# Mutational analysis of a nanobody against a mycobacterial carrier domain-containing protein

The target, a carrier domain-containing protein from Mycobacteriaceae: MNPIVLKFVRRRVPDAEVADFDKAIWDLDLDSLDIAEMVEVLEQEFSVNADLEKVDDCTSPAQIKDYFRALIGTE

The starting nanobody (both chains are numbered sequentially): QVQLQESGGGLVQPGGSLRLSCAASGTTVGSIFMGWYRQAPGKERELVASINSYGMIGYAESVEGRFTISRDNVKNTLYLQMNSLKPEDTAMYYCRDLRTKSWGQGTQVTVSS

Modelled complex:
Amino acid sequence: MNPIVLKFVRRRVPDAEVADFDKAIWDLDLDSLDIAEMVEVLEQEFSVNADLEKVDDCTSPAQIKDYFRALIGTE
Amino acid sequence: QVQLQESGGGLVQPGGSLRLSCAASGTTVGSIFMGWYRQAPGKERELVASINSYGMIGYAESVEGRFTISRDNVKNTLYLQMNSLKPEDTAMYYCRDLRTKSWGQGTQVTVSS
Repeated sequence: MNPIVLKFVRRRVPDAEVADFDKAIWDLDLDSLDIAEMVEVLEQEFSVNADLEKVDDCTSPAQIKDYFRALIGTE
Repeated sequence: QVQLQESGGGLVQPGGSLRLSCAASGTTVGSIFMGWYRQAPGKERELVASINSYGMIGYAESVEGRFTISRDNVKNTLYLQMNSLKPEDTAMYYCRDLRTKSWGQGTQVTVSS
């Protein structure tokens, strides 16, 4: 899932790396449309259904990744 | 059970304005992640504007500066103010509750001289 998340972060921060996923969504200049589109792509790729209210509780791309990891059931 | 009813579409000349409304029931628009999508003939639905549960707003690049999303918690209604309309904005416009994945029925916007 890192390639998908990195693609969306790089729309705002072209030089972003996976280490930047711990930064706040605000600090990466992501907006709600970026987040909604990323979620749609992740849902399709992994065949899961995300709750956007829980996504809104996430403050960083790393936390969004962790939420999707739990949905997929990967440990 | 969430129900969404769009209205305010119509025929307008290029450069004109329309205000779309999405009346909601079974949910409170002021506290959920919502968005406006559009679908032109032969194309996939695309998200053009969104507002999340705490008020973060985003726009597609093609509409930024021309469209404004807002909501009225008293009327429980989501709005899309569309200014400086172009022929390429012609589409069926849908509001969506992104929390429940619920769709409205759509309202047609046609921009033609």

However plausible, the structures and binding effects described here are computed, not measured.

## 1. F33A, Y54S, I57M, R99L

Binder Phe33 packs against target Ser32, Ala36, Leu52 and Asp56. Tyr54 rests on target Asp56 and Arg99 on target Glu53, while Ile57 grazes the interface. Against the starting template, predicted binding is far weaker. Ala33 only brushes target Leu52 and Ser54 loses contact, so removing two rings probably costs important packing.

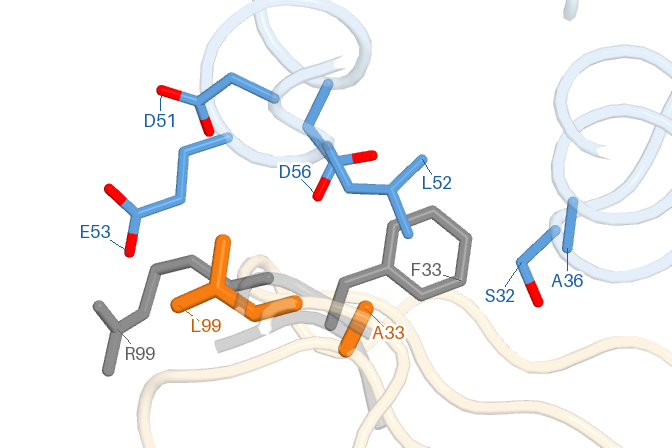
F33A and R99L near target Ser32, Ala36, Leu52 and Glu53, with old side chains gray, new ones orange and target residues blue. The close-ups each come from a single predicted structure, whose polar contacts are dashed; the text counts only contacts that most of the models share.

## 2. F33Y, Y54K, L98F

The rings of binder Phe33 and Tyr54 both meet target Asp56; Leu98 skims target Ala36 and Leu52. Should these mutations be adopted, the target is expected to be held more weakly. Tyr33 adds backbone hydrogen bonds, Lys54 pairs with target Asp57, and Phe98 packs on target Ala36. These gains do not explain the decline.

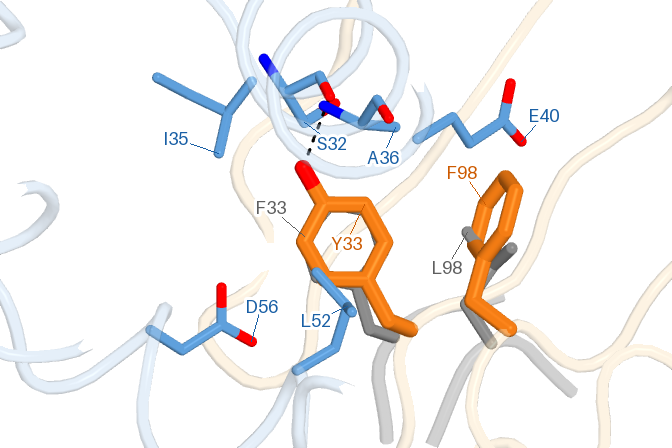
F33Y and L98F beside target Ser32, Ala36 and Leu52.

## 3. G30S, F33L, M56F, I57T

Besides Phe33, this candidate replaces binder Met56, which lies against target Asp31 and Ser32, and the peripheral Gly30 and Ile57. The model indicates severely impaired binding. Leu33 retains only target Leu52, Phe56 loses methionine's packing, and binder Asn52 loses its hydrogen bond to target Asp56. Leucine may cover too little surface to replace a ring.

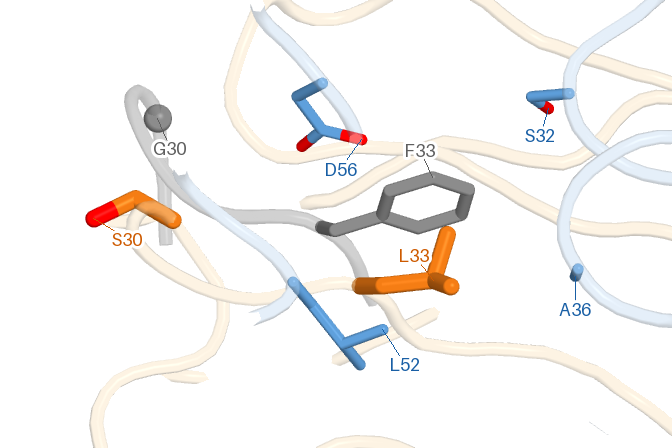
F33L and G30S with target Ser32, Ala36, Leu52 and Asp56.

## 4. S31K, S50M, M56Q, R99K

Binder Ser50 hydrogen-bonds to target Ser32 and the Leu33 backbone, and Met56 also holds target Ser32. Binder Ser31 grazes target Glu53, where Arg99 packs. The combination is likely to be highly detrimental to binding. Lys99 gains a salt bridge to target Glu53, but Met50 and Gln56 lose their predecessors' hydrogen bonds, which probably matter more.

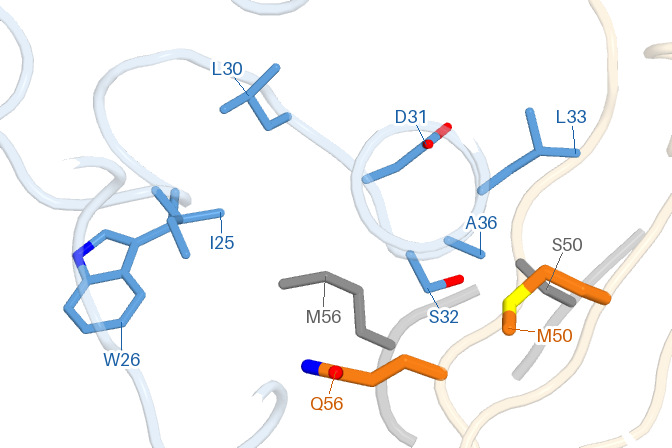
S50M and M56Q around target Asp31, Ser32 and Leu33.

## 5. F33Y, Y59W, R99L

Binder Phe33 spans target Ser32 to Asp56, Tyr59 brushes target Asp31 and Leu33, and Arg99 meets target Glu53. Compared with the template, predicted binding is weaker. Tyr33 keeps its packing, the Trp59 backbone bonds to target Arg12 and Asp31, and Leu99 reaches target Leu52. The contacts offer no clear explanation.

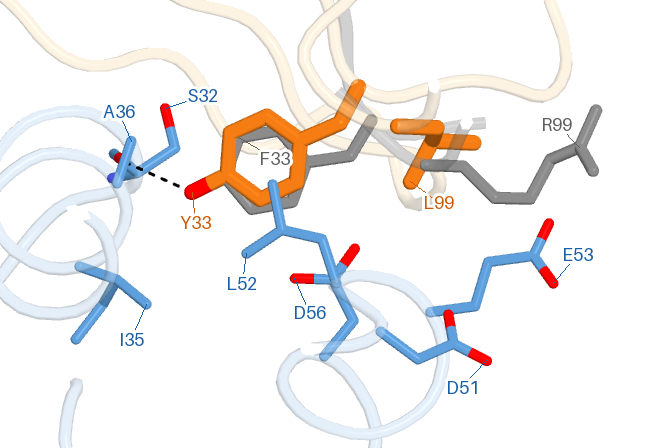
F33Y and R99L with target Ser32, Leu52, Glu53 and Asp56.

## 6. S53R, I57L, L98V

Binder Ser53 hydrogen-bonds to target Asp56, whereas Ile57 and Leu98 make only glancing contacts. With these mutations, the target is expected to be held much more weakly. Arg53 forms salt bridges with target Asp56 and Asp57, and Leu57 bonds to the target Ser32 backbone. However, binder Tyr37 and Arg96 both release target Glu40, suggesting that local gains come at a distant cost.

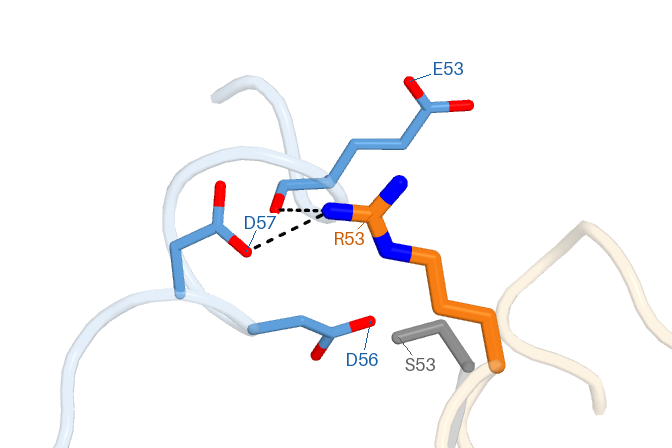
S53R facing target Glu53, Asp56 and Asp57.

## 7. F33N, S50L, L98F

Binder Phe33 and Ser50 both engage target Ser32, while Leu98 skims target Ala36 and Leu52. The model returns greatly impaired binding. No reliable pose emerges, so new contacts are unknown; losing both the ring and the serine hydroxyl is a plausible cause.

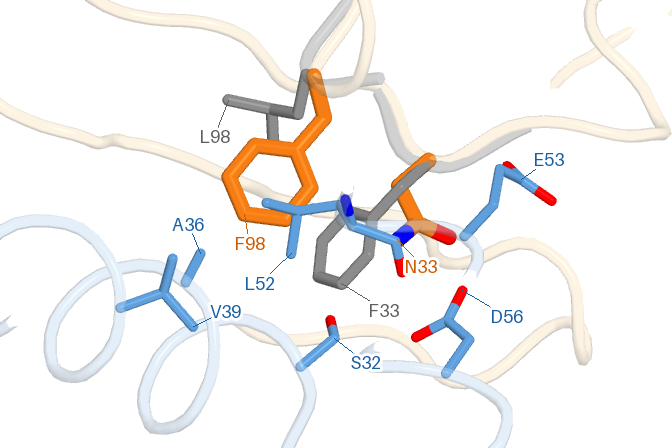
F33N and L98F overlaid on the template's pose, near target Ser32, Ala36 and Leu52.

## 8. S31T, Y54F, T100S, K101R

Binder Lys101 forms a salt bridge with target Glu43, and Tyr54 packs on target Asp56. Ser31 and Thr100 contribute little contact. These conservative mutations are likely detrimental to binding. Both interactions survive and Arg101 adds a bond to the target Ala50 backbone, leaving the loss unexplained.

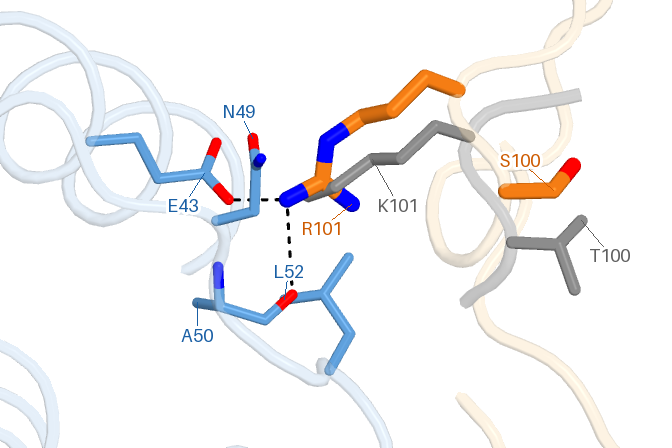
K101R and T100S near target Glu43, Asn49 and Ala50.

## 9. Y54D, G58M, L98D

The backbone of binder Gly58 bonds to target Ser32, Tyr54 lies on target Asp56, and Leu98 skims target Leu52. Set against the template, predicted binding is much weaker, and the pose is uncertain. Added aspartates may be repelled by this acidic surface, and methionine may not fit where glycine sat.

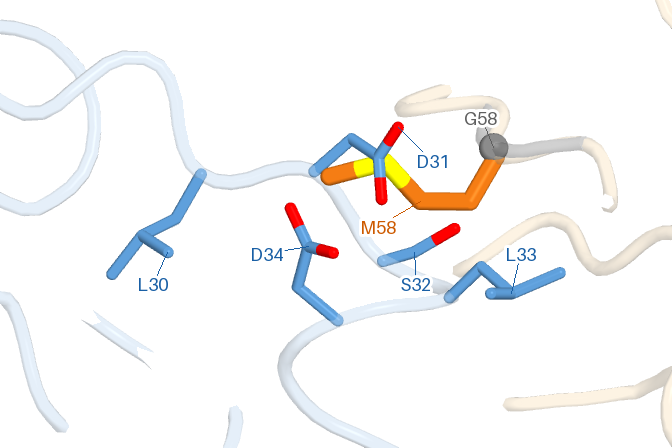
G58M superimposed on the template's pose, beside target Asp31, Ser32 and Leu33.

## 10. I57L, Y59V, R99Y

Binder Ile57 and Tyr59 lightly touch the loop at target Asp31, and Arg99 packs on target Glu53. If these mutations are adopted, the target is predicted to be held more tightly. The Leu57 and Val59 backbones bond to target Ser32 and Asp31, respectively. Tyr99 covers target Leu52, Glu53 and Asp56, hydrogen-bonding to the last. Together these gains apparently outweigh contacts lost by binder Asn52, and this candidate becomes the template.

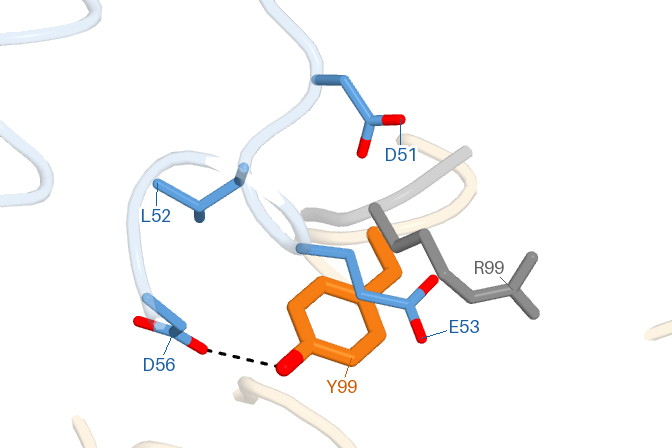
R99Y against target Leu52, Glu53 and Asp56.

## 11. S50Q, I51N, V59H

Binder Ser50 bonds to target Ser32 and Leu33, Ile51 grazes target Ser32, and the Val59 backbone holds target Asp31. The model reports severely impaired binding, without a dependable pose. Glutamine, although polar, may be too long to reproduce serine's close hydrogen bonds.

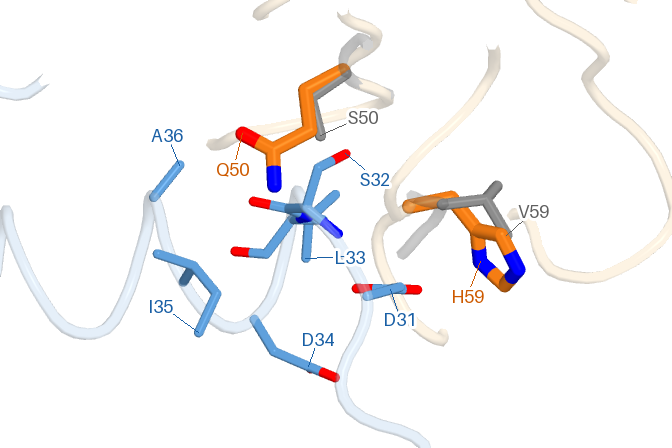
S50Q and V59H placed on the template's pose, near target Asp31, Ser32 and Leu33.

## 12. F33L, S53L, L57R, Y99R

Binder Phe33 and Tyr99 both pack on target Leu52 and Asp56. Ser53 now only brushes target Asp56, and Leu57 bonds to the target Ser32 backbone. Relative to the template, this set is likely very detrimental to binding. The pose is unresolved, perhaps because both rings covering target Leu52 disappear together.

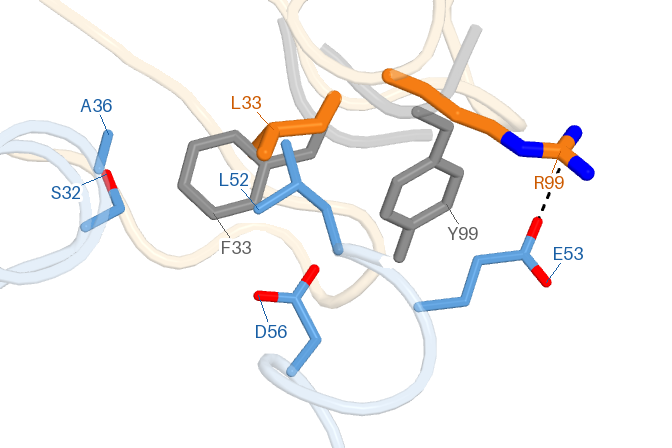
F33L and Y99R with target Ala36, Leu52, Glu53 and Asp56.

## 13. F33Y, Y99Q

Binder Phe33 and Tyr99 share target Leu52 and Asp56, with Tyr99 also covering target Glu53. Versus the template, predicted binding is stronger. Tyr33 preserves the packing and bonds to the backbone of target Ser32 and Ala36. Gln99 bonds to target Asp51 and the Leu52 backbone, while binder Asn52 and Ser53 regain hydrogen bonds to target Asp56. Both mutations carry forward. Since F33Y also appeared in two unsuccessful candidates, its value may depend on the accompanying residues.

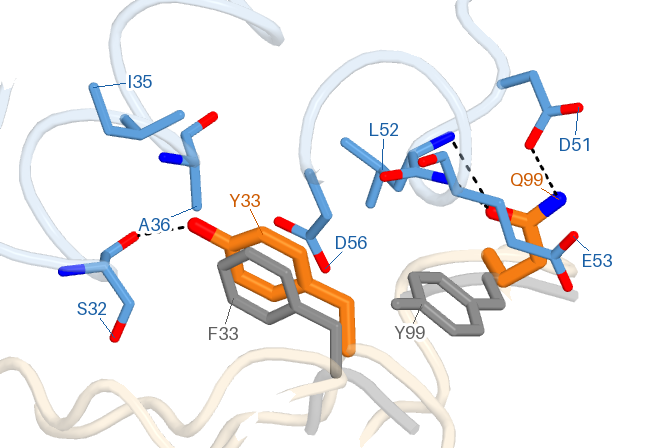
F33Y and Y99Q among target Ser32, Ala36, Asp51 and Leu52.

## 14. S50T, N52T, Y54R, G58L

Binder Ser50 and Gly58 hydrogen-bond to target Ser32, while Asn52 and Tyr54 engage target Asp56. Were these mutations adopted, the model would have the target held far more weakly. No trustworthy pose results; larger residues at binder positions 50 and 58 may crowd target Ser32.

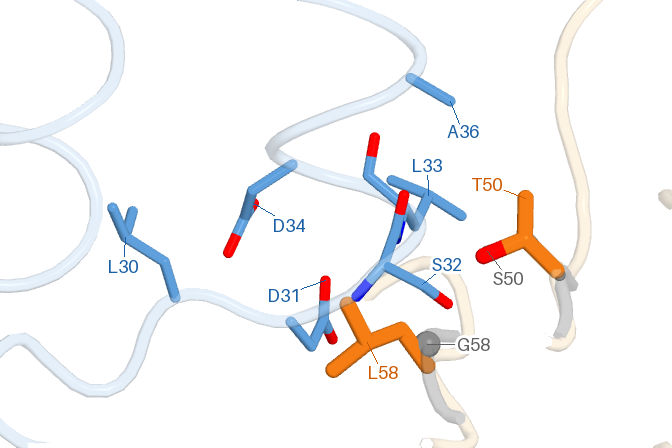
G58L and S50T overlaid on the template's pose, around target Asp31, Ser32 and Leu33.

## 15. S31T, I32S, Y54K, V59G

Binder Ser31 and Ile32 make no persistent contact, Tyr54 packs on target Asp56, and the Val59 backbone bonds to target Asp31. The model indicates improved binding. Lys54 keeps the packing and adds a salt bridge to target Asp57, while Gly59 retains the backbone bond. Binder Gln99 trades target Asp51 for the Ala50 backbone. Charge complementarity may help, although Y54K also featured in the unsuccessful candidate 2. All four mutations enter the template.

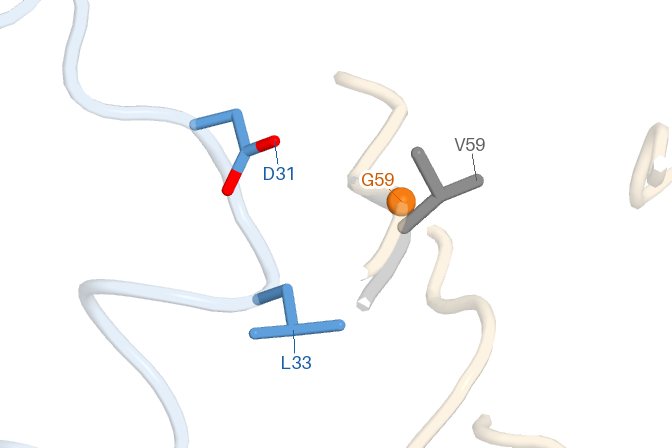
V59G beside target Asp31 and Leu33.

## 16. I51L, N52H

Binder Asn52 packs between target Ser32 and Asp56 and hydrogen-bonds to the latter; Ile51 grazes target Ser32. The pair is likely to be strongly detrimental to binding, and yields no convincing pose. Histidine may fit poorly in asparagine's place, though I51L could also contribute.

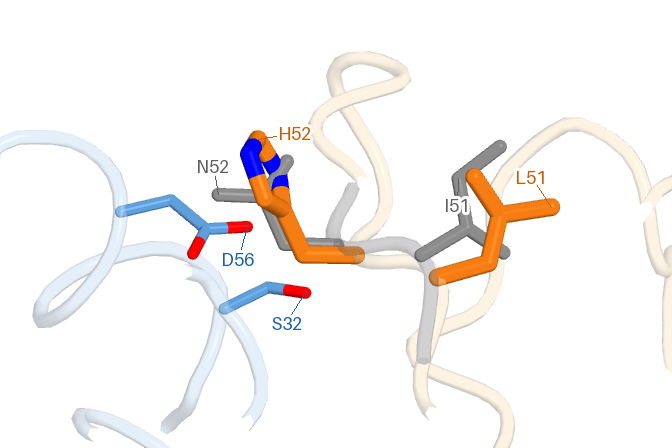
N52H and I51L near target Ser32 and Asp56.

## 17. N52D, K54P, G59S, R96N

Binder Asn52 bonds to target Asp56 and Gly59 to target Asp31. Lys54 and Arg96 form salt bridges with target Asp57 and Glu40, respectively. Against the template, predicted binding is far weaker, with no reliable pose. Removing two positive charges and adding a negative one probably disfavors this acidic surface.

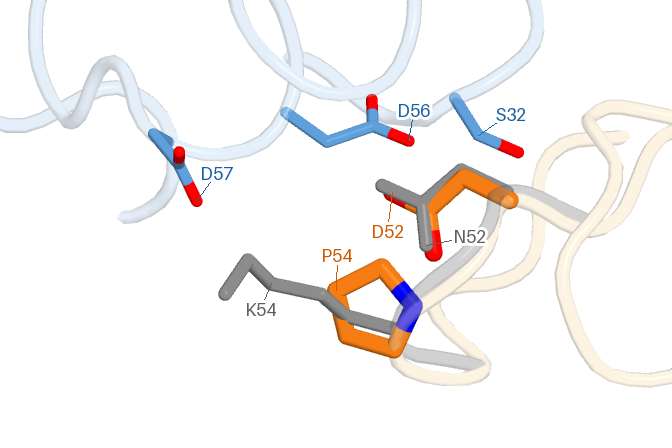
N52D and K54P laid over the template's pose, with target Ser32, Asp56 and Asp57.

## The final design and the target's preferences

Candidate 15 is the best overall and is predicted to bind far better than the starting nanobody. It carries S31T, I32S, F33Y, Y54K, I57L, Y59G and R99Q.

Final sequence: QVQLQESGGGLVQPGGSLRLSCAASGTTVGTSYMGWYRQAPGKERELVASINSKGMLGGAESVEGRFTISRDNVKNTLYLQMNSLKPEDTAMYYCRDLQTKSWGQGTQVTVSS

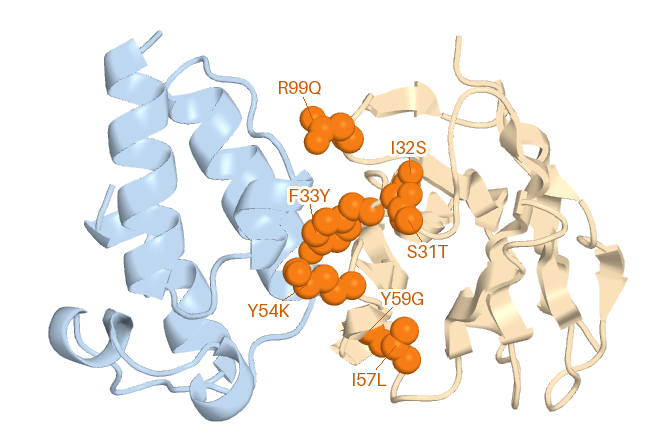
The final complex, with the target pale blue, the binder pale orange and side chains that differ from the start as orange spheres.

Because every candidate combines mutations, individual preferences remain inferences. The predictions favor an aromatic residue at binder position 33, with tyrosine both covering the patch around target Ala36 and Leu52 and bonding to the backbone. They also favor a close fit around target Asp31, Ser32 and Leu33, supplied by binder Ser50, Met56, Gly58 and the backbones of Leu57 and Gly59.

Compact polar residues, binder Asn52 and Ser53, suit target Asp56, and neutral Gln99 suits the backbone of target Ala50 and Leu52. Positive charges at binder positions 54, 96 and 101 complement target Asp57, Glu40 and Glu43, although an extra salt bridge does not guarantee improvement. The predictions argue against losing the ring at binder position 33, enlarging positions 50 or 58, replacing Asn52, or introducing acidic residues at the interface.